Client: The target is a bacterial DUF493 domain-containing protein, and its site mixes charged and greasy side chains along a strand and a neighbouring helix. How can a minibinder satisfy both kinds?

Target sequence: MIDTEFRSEERFARLSIAYDTAEEKECVSSHVDSIIAKYARKPEEIYTTKVANGKEVLVIEYHDCDRQTGDIFEEIMKSLNITCCS

Starting binder: SLWAYVRVFHEAIREAAEQDPEIKAALEEKGNRVPLVLKGDVLTIEINGEKVAEVPADEDLKSFIRIIIPSLKKKYGMNLKGLEEMLKRLQ

Consultant: The structures and binding outcomes here are all computed, with no measured affinities behind them. Initially, the binder's first strand pairs with the backbone of target Phe6 and Ser8, while its first helix reaches target Phe6, Glu10 and Cys65.

Client: What does the first trial, p.Val6Tyr/p.Val37Asn/p.Glu46Ala, do?

Consultant: It is predicted to bind far worse, with no reliable bound structure. Val6 lay against target Phe6 and Ser8, Val37 against Glu5 and Arg7, and Glu46 formed a salt bridge with Arg7. Crowding, added polarity or the missing charge could each contribute.

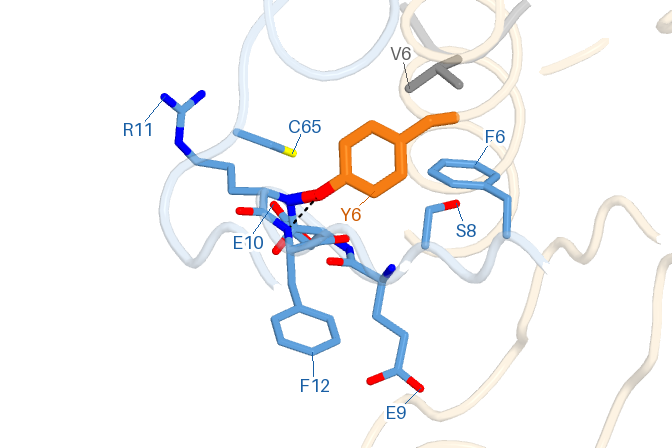
The p.Val6Tyr site near target Phe6, Ser8 and Cys65, with the old side chain gray, the new one orange and target residues blue. Dashes in these pictures mark polar contacts in a single prediction; the text counts only contacts that most of the models share.

Client: And p.Arg14Tyr, in the first helix?

Consultant: Predicted affinity is lower, and the binder's placement becomes uncertain. Arg14 made a salt bridge with target Glu10, which neutral tyrosine presumably cannot replace.

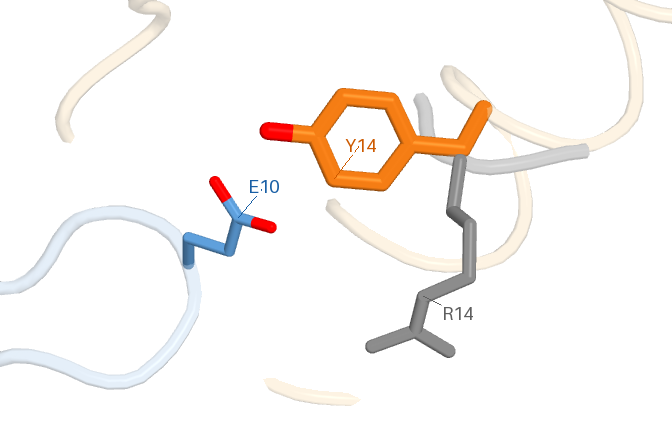
The p.Arg14Tyr site with target Glu10.

Client: What about p.Val34Phe, in a loop?

Consultant: It comes out ahead in the prediction and becomes the baseline. Valine had no lasting target contact, and phenylalanine only grazes target Ser8, so the benefit may be indirect. Binder Leu2 gains a backbone hydrogen bond to target Glu74 and Pro35 meets target Glu9, although His10 loses its hydrogen bond to Ser8.

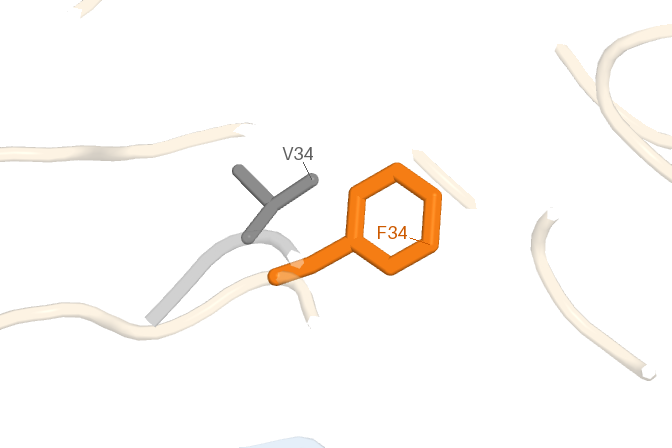
The p.Val34Phe site, with no target residue near enough to draw.

Client: How does p.Arg14Leu/p.Pro35Phe/p.Leu38Ile/p.Lys39Arg compare?

Consultant: It is expected to reduce affinity sharply. Leu14 gives up the bridge to target Glu10, and Ile38 keeps the strand pairing but loses target Met77. Arg39 trades target Asp3 for Glu5, approaching the like-charged Arg7. Phe35 retains proline's partners.

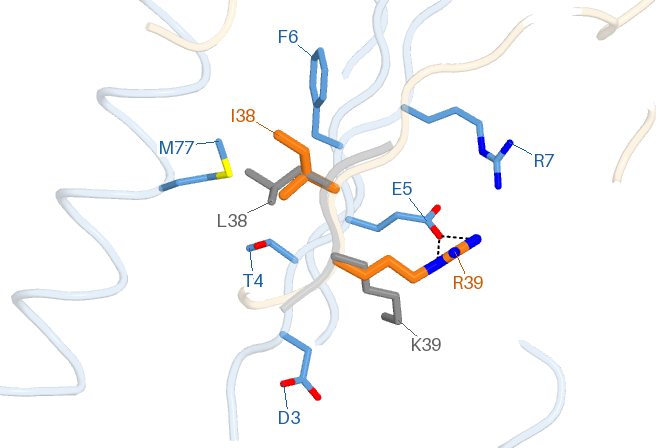
The p.Leu38Ile/p.Lys39Arg sites with target Asp3, Glu5, Phe6, Arg7 and Met77.

Client: Next, p.Leu36Met/p.Val37Ile/p.Asp58Ser/p.Glu59Ala?

Consultant: This is predicted to bind better and is carried forward. On the strand, Met36 keeps the backbone bond to target Ser8 but loses Phe6, while Ile37 still rests on Glu5 and Arg7. Loop positions 58 and 59 stay off the target, and binder Glu46 loses its salt bridge. The contacts do not explain the gain.

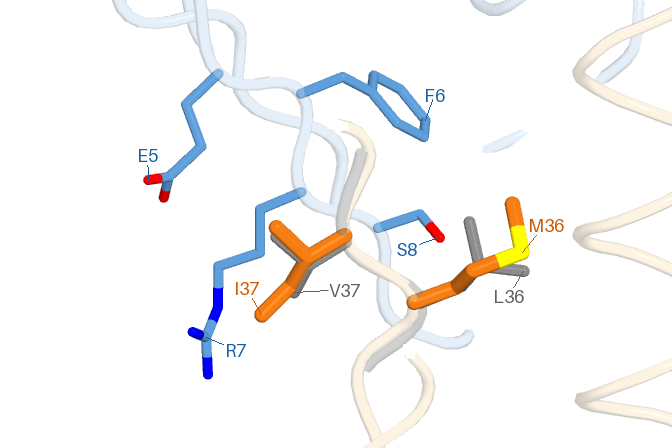
The p.Leu36Met/p.Val37Ile sites with target Glu5, Phe6, Arg7 and Ser8.

Client: What happens with p.Leu2Phe/p.His10Tyr/p.Arg14Lys/p.Pro21Glu?

Consultant: It falls behind in the prediction. Phe2 touches target Phe6 and Ser8 but loses the bond to Glu74. Tyr10 and Lys14 preserve their contacts, and Glu21 makes none. Binder Val6 and Leu38 both lose packing, perhaps because larger rings displace the helix.

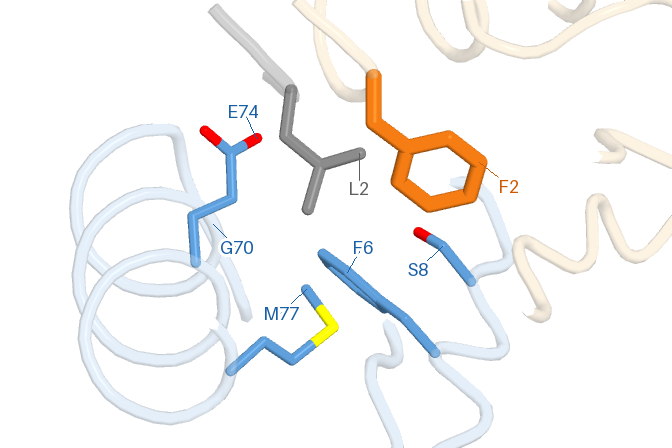
The p.Leu2Phe site with target Phe6, Ser8, Gly70, Glu74 and Met77.

Client: And p.Ser1Asn/p.Arg14Lys/p.Leu38Phe/p.Gly40Trp?

Consultant: Predicted affinity is much lower, and no dependable complex emerges. Leu38 fitted against target Phe6 and Met77, and Gly40 brushed Thr4, so aromatic replacements may crowd that end of the strand. The other mutations, which faced target Glu74 and Glu10, cannot be excluded.

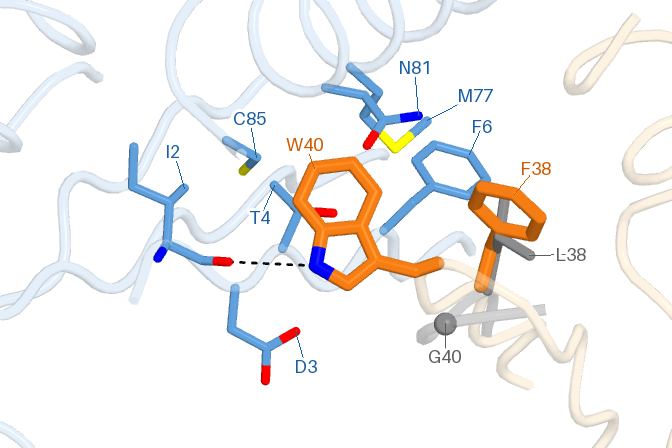
The p.Leu38Phe/p.Gly40Trp sites with target Thr4, Phe6 and Met77.

Client: What does p.Leu38Ala do alone?

Consultant: It is expected to reduce affinity. Alanine keeps the backbone bond and contact with target Phe6 but no longer reaches Met77, and binder Lys39 loses its bridge to target Asp3. This suggests that leucine's hydrophobic reach adds something beyond strand pairing.

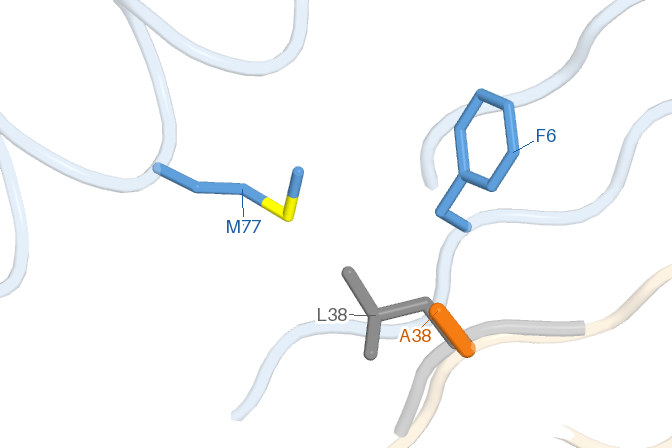
The p.Leu38Ala site with target Phe6 and Met77.

Client: How about p.Phe9Trp/p.Leu27Arg/p.Ile69Leu/p.Lys74Glu?

Consultant: Predicted affinity is higher, making this the baseline. Of these helical positions, only 27 gains a target contact: arginine takes over from binder Arg14 in pairing with target Glu10. Binder His10 now hydrogen-bonds to the backbone of target Glu9 and touches Cys65, while Arg33 swaps its Glu9 salt bridge for a backbone bond. Arg27 is a plausible contributor, but it is not tested alone.

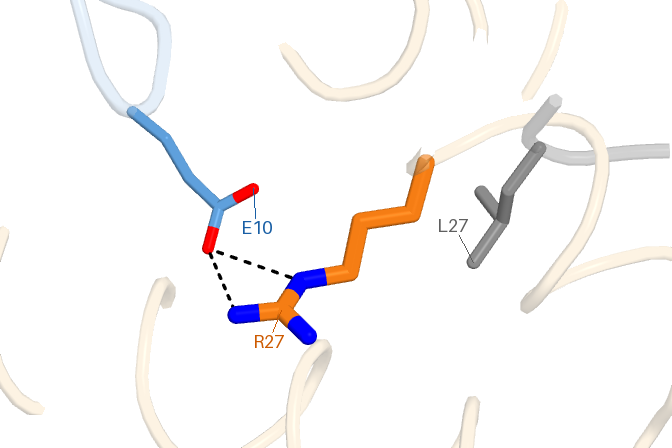
The p.Leu27Arg site with target Glu10.

Client: Then p.Arg27Asp/p.Asn32Tyr/p.Pro35Val?

Consultant: That comes out far behind in the prediction. Asp27 puts a negative charge beside target Glu10, probably turning attraction into repulsion. In the loop, Tyr32 and Val35 both lose target Glu9, and the neighbouring backbone bonds to it disappear.

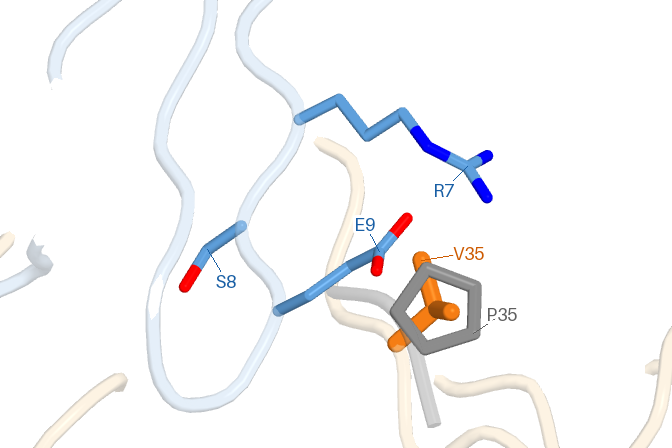
The p.Pro35Val site with target Arg7, Ser8 and Glu9.

Client: What of p.Leu2Thr/p.His10Phe/p.Phe34Leu/p.Leu38Met?

Consultant: The prediction is for much worse binding. Phe10 lacks histidine's ring nitrogens, and both the hydrogen bond to target Glu9 and the Cys65 contact go. Thr2 loses target Glu74, and Met38, though long and hydrophobic, misses Met77. Leu34 keeps its backbone bond to Glu9.

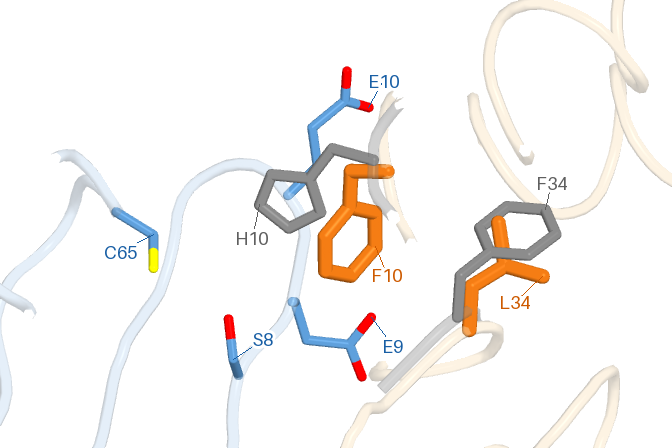
The p.His10Phe/p.Phe34Leu sites with target Ser8, Glu9, Glu10 and Cys65.

Client: And p.Val6Thr?

Consultant: It is predicted to bind worse. Threonine is about valine's size, but this helix position now touches target Cys65 instead of Phe6, and binder His10 loses Cys65. A hydroxyl probably suits the aromatic surface less well than a methyl.

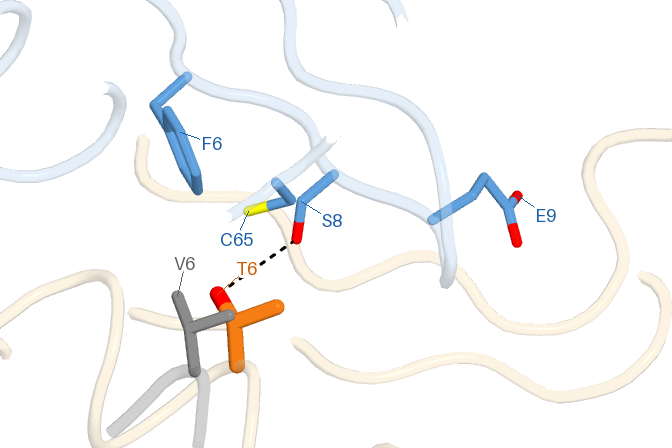
The p.Val6Thr site with target Phe6, Ser8, Glu9 and Cys65.

Client: What does p.Ala25Lys/p.Asp41Gly/p.Pro70Ser bring?

Consultant: It is expected to enhance affinity, and the baseline takes all three mutations. None steadily touches the target before or after, though binder Met36 gains contact with target Phe6. Removing a proline from the third helix might help the fold, but that is conjecture.

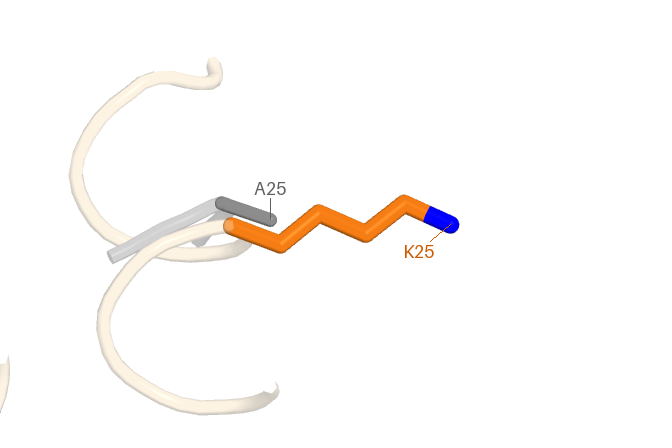
The p.Ala25Lys site, with no target residue near enough to draw.

Client: How does p.Asn32Gln/p.Arg33His/p.Leu38Asp fare?

Consultant: Predicted affinity is far lower. Gln32 and His33, replacing residues that only skimmed the target, hydrogen-bond to its Arg7 and Glu9 respectively. However, Asp38 loses target Met77 and sets a charge against Phe6, which likely outweighs those additions.

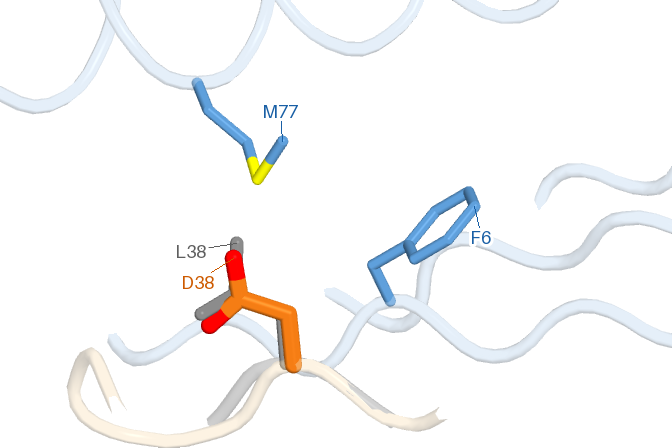
The p.Leu38Asp site with target Phe6 and Met77.

Client: And p.His10Ile/p.Arg27Glu/p.Arg33Tyr/p.Leu38Val?

Consultant: It lands far behind in the prediction. Ile10 loses target Glu9 and Cys65, Glu27 faces the like-charged Glu10, and Val38 falls short of Met77. Tyr33, like arginine, only grazes Glu9. The cost cannot be assigned to one mutation.

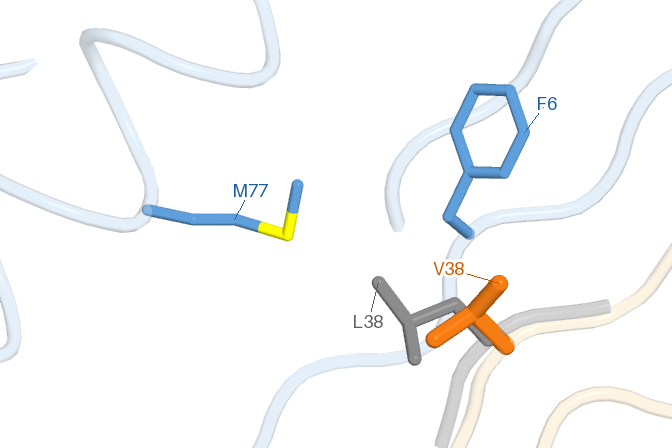
The p.Leu38Val site with target Phe6 and Met77.

Client: What about p.Leu2Met/p.Asn32Ser/p.Met36Lys?

Consultant: It is expected to reduce affinity greatly, leaving no trustworthy binding arrangement. Leu2 nestled against target Phe6, Gly70 and Glu74, while Asn32 made only glancing contact. Met36 also lay on Phe6, where a charged lysine may be poorly tolerated.

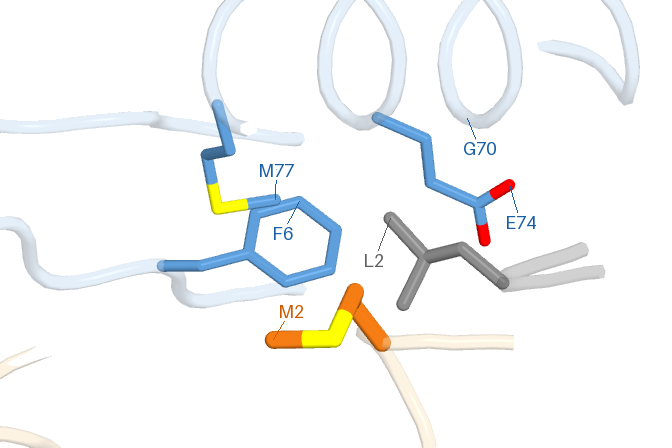
The p.Leu2Met site with target Phe6, Gly70, Glu74 and Met77.

Client: Which design is best overall?

Consultant: The baseline established by p.Ala25Lys/p.Asp41Gly/p.Pro70Ser, which includes all the earlier accepted mutations. It is predicted to bind far better than the start, with a confidently modelled interface.

Its sequence: SLWAYVRVWHEAIREAAEQDPEIKKAREEKGNRFPMILKGGVLTIEINGEKVAEVPASADLKSFIRIILSSLKEKYGMNLKGLEEMLKRLQ

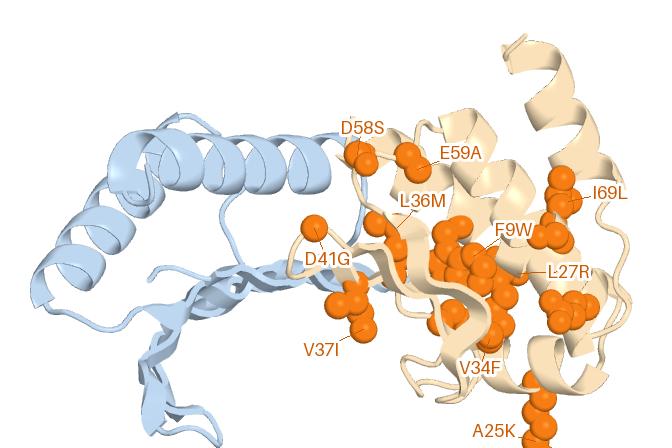
The whole final complex, with the target pale blue, the binder pale orange and side chains that differ from the start as orange spheres.

Client: So what does this target want from a binder?

Consultant: The predictions favor a strand paired with the backbone of target Phe6 and Ser8, with aliphatic side chains around Phe6 from binder Leu2, Val6, Met36 and Leu38. Leucine at 38 also reaches target Met77, which no modelled replacement does. Binder Trp3 lies against target Cys65, Asp66 and Arg67, though it is never varied.

On the polar side, they favor a hydrogen-bonding histidine at binder position 10 and Pro35 beside target Glu9, a positive partner such as Arg27 for target Glu10, and Lys39 near target Glu5. They disfavor acids facing Glu10, polar or bulky replacements around Phe6, and shortening Leu38. Only the preferences at binder positions 6, 14, 34 and 38 have support from single mutations, so the rest are more tentative.